Mutations of a minibinder against an alpha/beta hydrolase from Methylocella silvestris

The target is an alpha/beta hydrolase from Methylocella silvestris, and the sequence used here may represent one domain of the protein. The binding site is formed mainly by helices and loops and mixes hydrophobic with charged side chains. The binder has 63 residues arranged in three helices. All structures and binding outcomes described here come from computation, and none has been measured.

Target sequence: MPNPKMLILRGNSAKKPTYPNEKGDNVAYPDGALHEKAAKDYATCRGYDGDVLDVSGDPLKDGDRDKNPQTVQAVLKLRGDSSYAGIYGFSGGGYDVLHILKQLKPDELKRIKLVVVLGAPPVKNGYPSKSDFESARFVSRTNPETDGIKWELVYMTNPPADASVLPKRGVDPHMFGPEWLLAQELKCRQASP

Starting binder sequence: MEEFDVEEFIKTLKEAVKMYEKEGSKEAKKIVKFLKYVIKFWEKYGPNATNEQYYEHMKDLYK

Here is the predicted structure of the unmutated complex.
Amino acid sequence: MPNPKMLILRGNSAKKPTYPNEKGDNVAYPDGALHEKAAKDYATCRGYDGDVLDVSGDPLKDGDRDKNPQTVQAVLKLRGDSSYAGIYGFSGGGYDVLHILKQLKPDELKRIKLVVVLGAPPVKNGYPSKSDFESARFVSRTNPETDGIKWELVYMTNPPADASVLPKRGVDPHMFGPEWLLAQELKCRQASP
Amino acid sequence: MEEFDVEEFIKTLKEAVKMYEKEGSKEAKKIVKFLKYVIKFWEKYGPNATNEQYYEHMKDLYK
């Protein structure tokens, strides 16, 4: 099989043009098909075949992301197909990536080489930080030095730990995740031989 | 990365517009329209932009 696959996770209600954030502001989201194309184009540039998981990105009401339909189905898909070596999540889907990675077994984690997280939303107890995603490699049964569990992390969110930066810029990076993804795709193409 | 550079971001988006204009597919045309709205937004408001300004600017795109 020539190209590894990247599993692409949707954000909340990707078809809705606006969505209130945790502050109550209406936030415009791109059309879901546009976002999916941008993610697939980025995957292609990175040498992956992009595969959009055909499950709603909406979280369950109780907030248990381990049980979100997208989280559950992503784990099953990664377990059933060893050609997946990348995972991408936007907004709520970015949060689901963290919960997916924490559920994978060591030999499944070894297959993941690229993790992309854009615009994971703030929660009352803070964002999942860049460190949270990097730390997901260190499940209780792994030895990172000898187990070969390492990935490139592409992370664009200023979580609550970096909140002092966001107010100064006046714009929440969550709003611009798809635009940033398209910009990174272009930079990837320009660097490719 | 460290700092969000609005001018570099705008420049990169303009190059993406050119790329998708050459592709010309139905989905690429939607991306071009979206990116042009975003470029105008950042050119108008720059580093002082707010979430509410973004919402109000982009709202017409989704009518």

In the starting complex, binder helix 1 lies along the target helix running from E179 to R189 and also reaches K37 and D41. Helix 2 meets target L34, K37, F176, E179 and L182, while helix 3 covers target V27 to P30 and the region around M175. Mutations always refer to the binder. Each mutant is made from, and compared with, the baseline, meaning the best design up to that point.

The first mutant is Y20K+K30R+Y55H. In helix 1, Y20 hydrogen-bonds to target D41 and rests against L182; K30 in helix 2 only grazes target L34; and Y55 in helix 3 lies against target V27. The modelled interface improves greatly, and this mutant becomes the baseline. K20 forms salt bridges with target D41 and E185, despite the nearby positive charge of K37. H55 keeps the V27 contact and adds packing and a hydrogen bond with target Y19, while R30 remains peripheral. Elsewhere, binder M19 reaches target E185, binder N51 gains a backbone hydrogen bond with target G170, and binder Y54 loses its hydrogen bond to target E179. A lysine between acidic residues is a plausible source of the gain, but the three mutations are not tested separately.

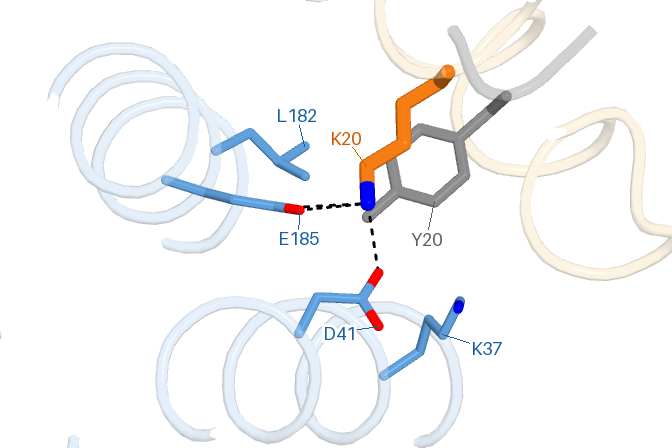
Y20K, with the old side chain in gray, the new one in orange, and target K37, D41, L182 and E185 in blue. Only one of the repeated predictions is pictured each time, with dashes for its possible hydrogen bonds; only those that persist from model to model count as bonds in the text.

E15K reverses the charge of a helix 1 residue that lies against target L186 and hydrogen-bonds to Q190. The mutation is predicted to impair binding and is not kept. Lysine preserves the L186 contact but not the hydrogen bond. That loss may contribute, as may the added positive charge on a helix that faces target R189.

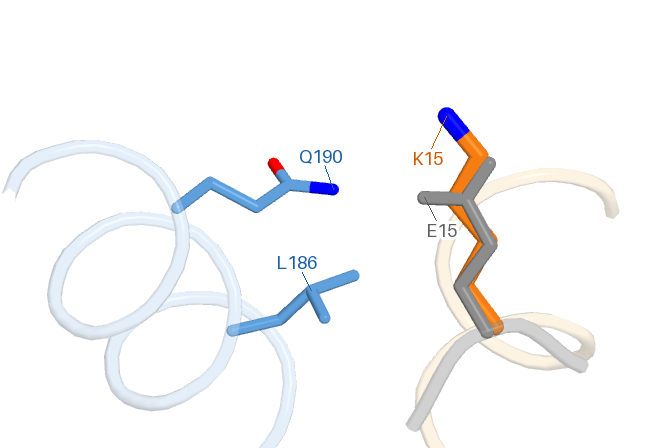
E15K beside target L186 and Q190.

E3T alters a loop residue near the binder's N terminus that touches target V165. Predicted binding is essentially unchanged, and the baseline stands. Threonine makes no consistent target contact, and the backbone hydrogen bond between binder N51 and target G170 disappears, suggesting that neither interaction contributes much.

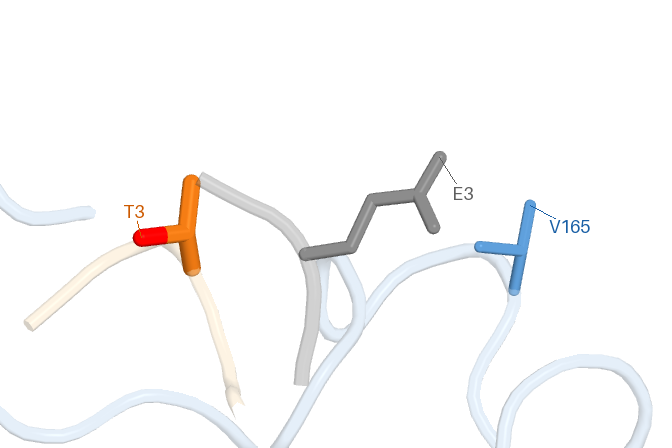
E3T and target V165.

In N51S, the residue replaced is a helix 3 asparagine that sits against target D172 and hydrogen-bonds to the backbones of G170 and D172. The modelled interface is about as good as before, so N51 stays. Serine retains the packing against D172 without the hydrogen bonds. Such bonds may bring little net benefit when water can satisfy the same groups.

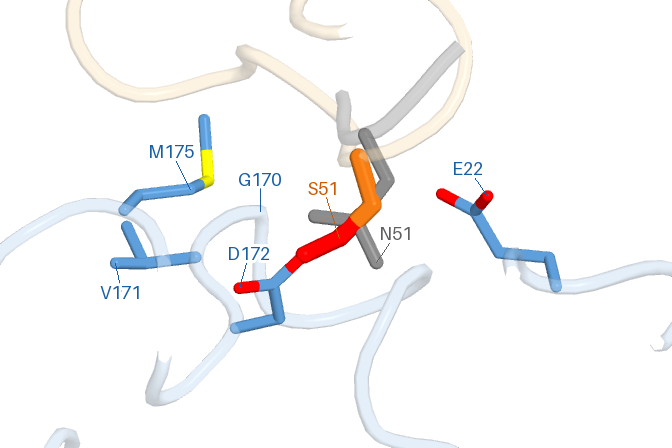
N51S among target E22, G170, V171, D172 and M175.

L35M+T50Q+Y62R changes three separate regions. L35 in helix 2 contacts target E179 and L182, loop residue T50 brushes target R169 and G170, and Y62 in helix 3 rests on target Y29 and P30. By the model, this mutant is less likely to bind, and it is set aside. The binder shifts position, with R62 now against target P20 and N21. M35 keeps the partners of the leucine, and Q50 remains marginal. Removing the aromatic ring from the Y29 and P30 surface could explain the decline, although the other mutations may share responsibility.

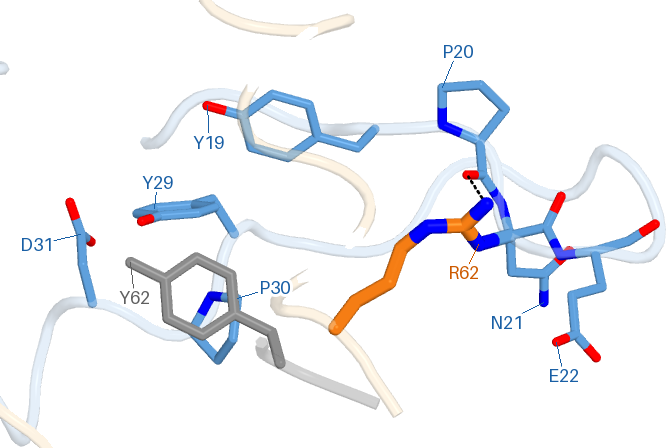
Y62R with target Y19 to E22 and Y29 to D31.

L35F places an aromatic ring where leucine meets target E179 and L182. The modelled interface deteriorates sharply, and leucine is retained. F35 keeps these partners and adds target P178, but its binder neighbour F34 loses contact with P178 and E179. The larger ring probably competes for space that F34 already fills, so a contact gained at one position costs packing at the next.

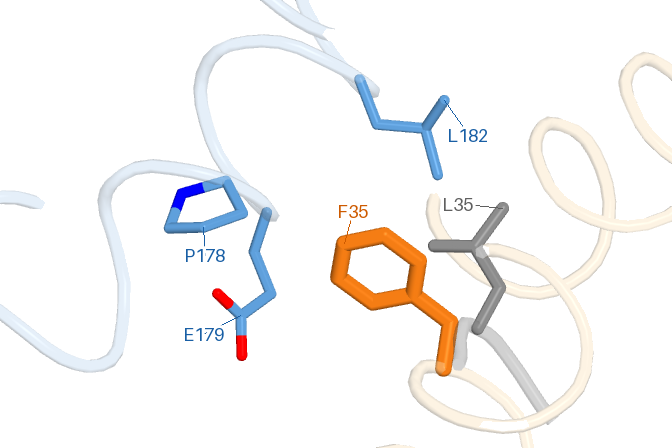
L35F next to target P178, E179 and L182.

Y62F removes the hydroxyl from the tyrosine lying on target Y29 and P30. The model finds the mutant about equally likely to bind, and the baseline is unchanged. The phenylalanine settles against target L34 instead. The hydroxyl therefore seems dispensable, and the ring appears able to use either neighbouring surface.

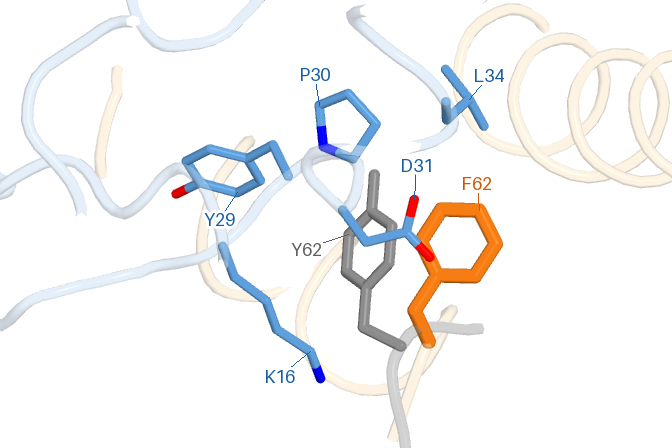
Y62F with target K16, Y29, P30, D31 and L34.

The next mutant is F9M+A28N+E52Y. F9 in helix 1 nestles against target F176, E179 and W180, A28 in helix 2 scarcely reaches target K37, and E52 in helix 3 has no stable partner on the target. The combination is predicted to impair binding severely and is discarded. Of the phenylalanine's partners, M9 retains only W180. N28 remains at the margin near target K37 and D41, Y52 reaches target N21 and E22, and binder E23 switches its salt bridge from target K37 to R189. Loss of the broad aromatic surface at position 9 is a reasonable explanation, though this mutant does not isolate it.

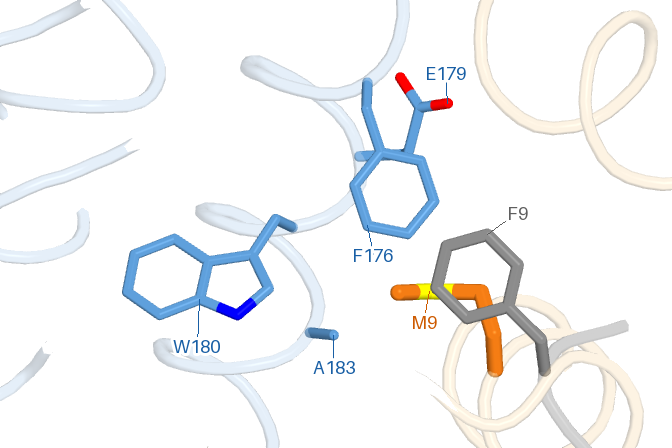
F9M beside target F176, E179, W180 and A183.

Y62D substitutes a short acidic side chain for the ring that covers target Y29 and P30. The modelled interface deteriorates, and tyrosine stays. The binder moves, leaving D62 only in glancing contact with target N26 and V27. Since phenylalanine is tolerated here, the likely cause is the exchange of a large nonpolar surface for a small charged group.

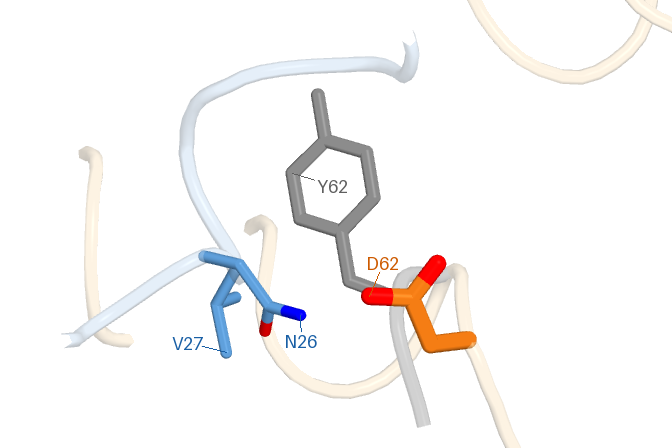
Y62D near target N26 and V27, with the old binder superimposed on the new pose.

Y54R replaces a helix 3 tyrosine that lies against target M175 and hydrogen-bonds to its backbone. The mutation is predicted to improve binding and joins the baseline. Arginine preserves both interactions with M175 and adds a salt bridge to target E179. Binder W42 also gains a hydrogen bond to E179, while binder L35 loses touch with it. Arginine probably suits the position because its long aliphatic stem can pack as the ring did, while its charged tip pairs with the carboxylate.

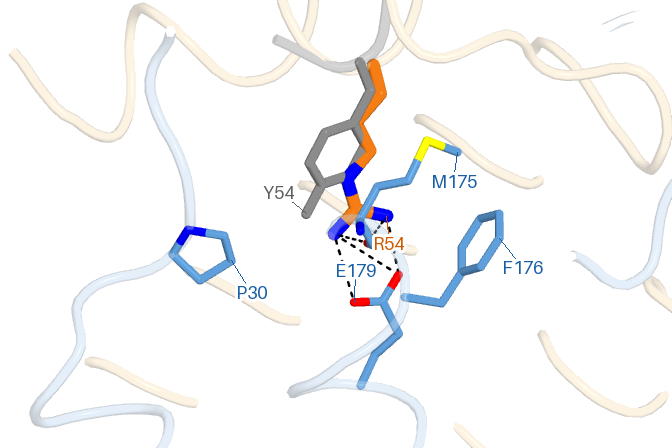
Y54R with target P30, M175, F176 and E179.

Y62W enlarges the ring that, in this baseline, contacts target A28, Y29 and P30. There is no appreciable change in predicted binding, and the mutation is not adopted. Like phenylalanine, tryptophan lies against target L34. Position 62 thus seems to accept any of these aromatic residues, with no reward for extra size.

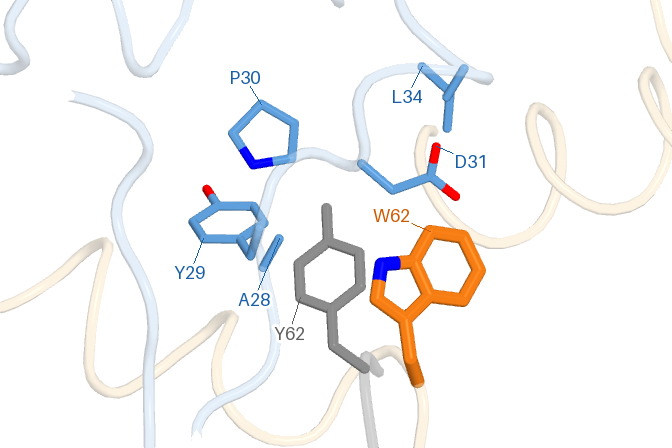
Y62W with target A28 to D31 and L34.

N51E introduces a negative charge in place of the asparagine, which now rests against target M175. The mutant is less likely to bind, by the model, and is dropped. E51 finds no lasting contact and the binder shifts. Binder R54 loses its packing on target M175 and its salt bridge to E179, and binder W42 loses its hydrogen bond to E179. Serine was tolerated in the earlier baseline, so the difficulty may be the length of glutamate, or its charge in the vicinity of target D172.

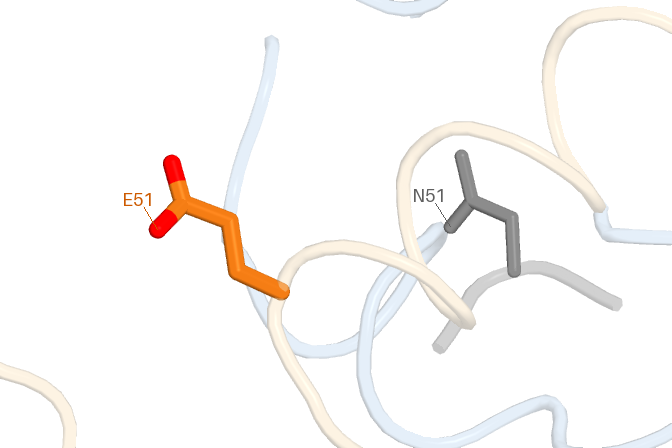
N51E, with the old binder superimposed on the new pose and no target residue close enough to be drawn.

In F4Y+L13F+L35A, the original residues are F4 in the N-terminal loop, touching target P160; L13 in helix 1, touching target E179; and L35, touching target L182. The modelled interface deteriorates markedly, and none of the mutations is carried forward. In the shifted complex, Y4 meets target K168, F13 spreads over E179, L182 and A183, and A35 hardly reaches L182. Binder F9 also loses target W180. Added bulk at position 13 and lost packing at position 35 could both disturb the seating of the helices, but their effects cannot be separated from each other or from that of F4Y.

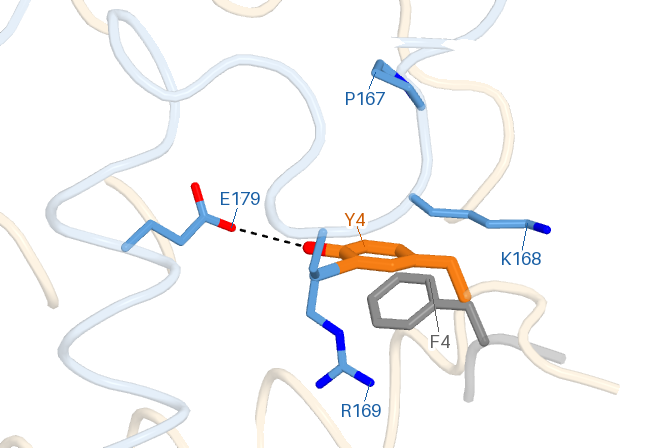
F4Y with target P167, K168, R169 and E179, the old binder being superimposed on the new pose.

F4M+N51Q+R54L replaces the phenylalanine on target P160, the asparagine on target M175, and the arginine that links the M175 backbone with E179. This mutant is far less likely to bind, by the model, and the baseline is retained. The binder is displaced, and M4 and Q51 merely skim target K187 and P167, respectively. L54 packs against target M175 and F176, but its side chain can form neither the hydrogen bond nor the salt bridge, and the bond from binder W42 to E179 is also lost. Given the earlier gain from Y54R, these polar losses probably account for part of the decline.

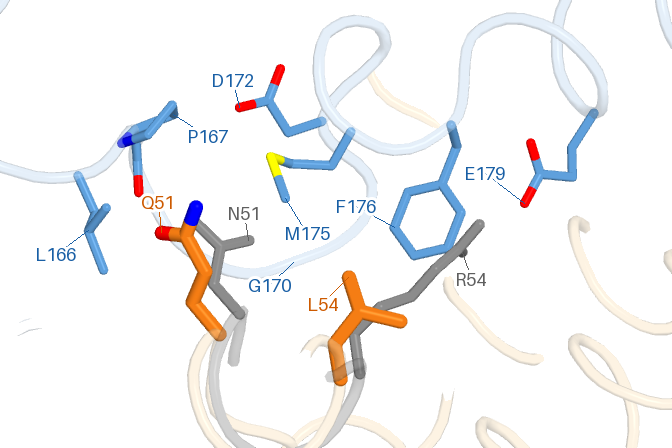
N51Q+R54L among target L166, P167, G170, D172, M175, F176 and E179.

L13Y changes only the helix 1 leucine that contacts target E179. It is predicted to impair binding strongly and is rejected. Tyrosine hydrogen-bonds to the E179 backbone and lies against E179 and A183, but the binder shifts and its F9 loses both E179 and W180. F9 also lost W180 in the mutant containing L13F, which suggests that a ring at position 13 crowds the ring one helical turn away.

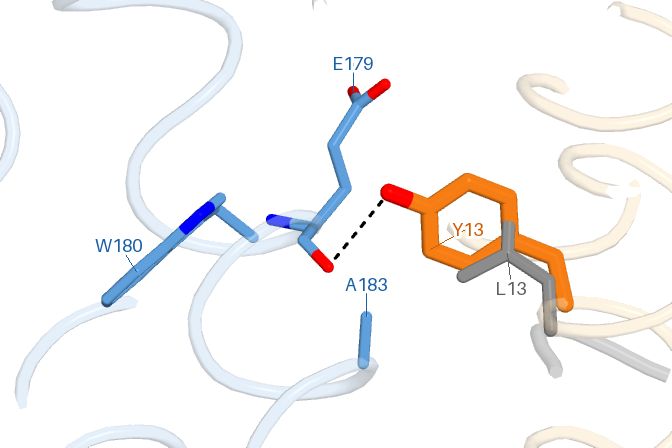
L13Y beside target E179, W180 and A183.

F9W exchanges the phenylalanine on target E179 and W180 for a larger aromatic residue. The modelled interface improves, and the mutant becomes the baseline. Tryptophan keeps both contacts, extends to target A183 and hydrogen-bonds to E179. Binder F4 gains a contact with target V165, while binder L13 no longer touches E179. The indole probably fits because it combines a broad packing surface with an NH donor beside an acidic residue.

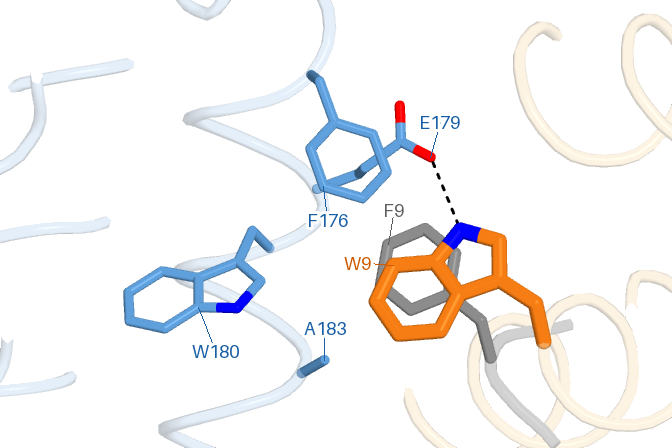
F9W with target F176, E179, W180 and A183.

L35R puts a long, positively charged side chain where leucine rests on target L182. By the model, binding becomes much less likely, and the mutation is not kept. The binder cannot be placed reliably on the target, so there are no contacts to explain the result. One possibility is that arginine is too large and too polar for this closely packed position, despite the acidic residues nearby.

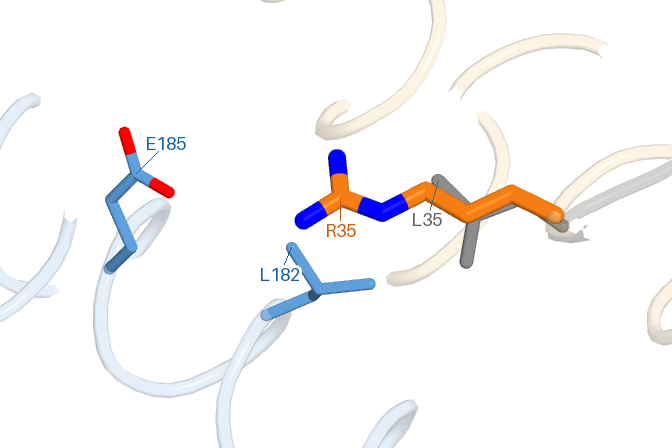
L35R near target L182 and E185, with the mutant superimposed on the pose of the earlier design.

T12N+E27L+A49H alters T12 in helix 1, which contacts target A183; E27 in helix 2, which lies along target K37; and loop residue A49, which has no regular target contact. The combination is predicted to impair binding, leaving the baseline as it is. N12 leaves A183 and only grazes target L186, L27 stays against K37, and H49 reaches target F176. The binder shifts, and its W9 loses the hydrogen bond to target E179. That loss, the missing A183 contact and the removal of a negative charge beside K37 may all contribute, but no single mutation can be blamed.

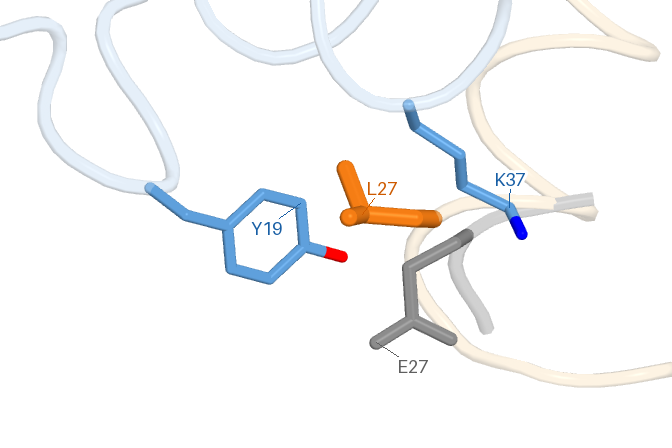
E27L with target Y19 and K37.

The best design overall carries F9W+Y20K+K30R+Y54R+Y55H. By the model, it is far more likely to bind than the starting design, and its interface is predicted with confidence.

Final binder sequence: MEEFDVEEWIKTLKEAVKMKEKEGSKEAKRIVKFLKYVIKFWEKYGPNATNEQRHEHMKDLYK

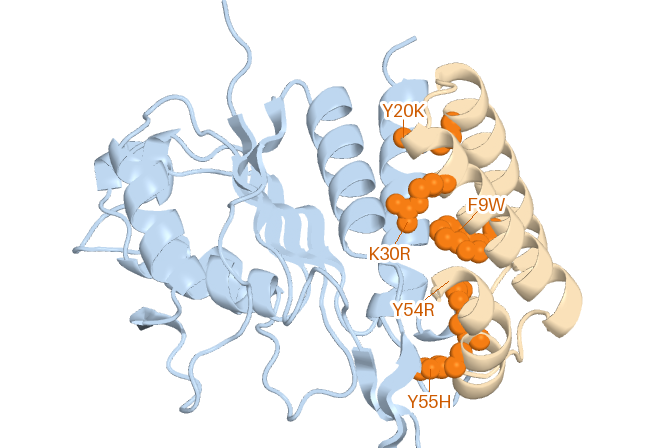
The whole final complex, with the target in pale blue, the binder in pale orange, and side chains that differ from the start as orange spheres.

Taken together, the predictions favor a binder that surrounds target E179 with side chains able both to pack and to donate hydrogen bonds. Binder W9 and R54, each supported by a single mutation, do this while resting on target W180 and M175, respectively, and binder W42 joins them from beside target F176. The favored design also has K20 bridging target D41 and E185, R30 paired with target D31 in the final complex, and H55 on target V27, although these three are supported only as a group.

Around target L182, the predictions favor the existing hydrophobic packing of binder I31, F34 and L35. Leucine is preferred at binder positions 13 and 35, an aromatic ring at 62, and a small neutral polar residue such as asparagine or serine at 51. They disfavor aromatic bulk at 13 or 35, arginine at 35, lysine at 15, and acidic residues at 51 or 62. In these models, a new contact is most useful when it leaves the neighbouring rings at binder positions 9 and 34 seated on the target.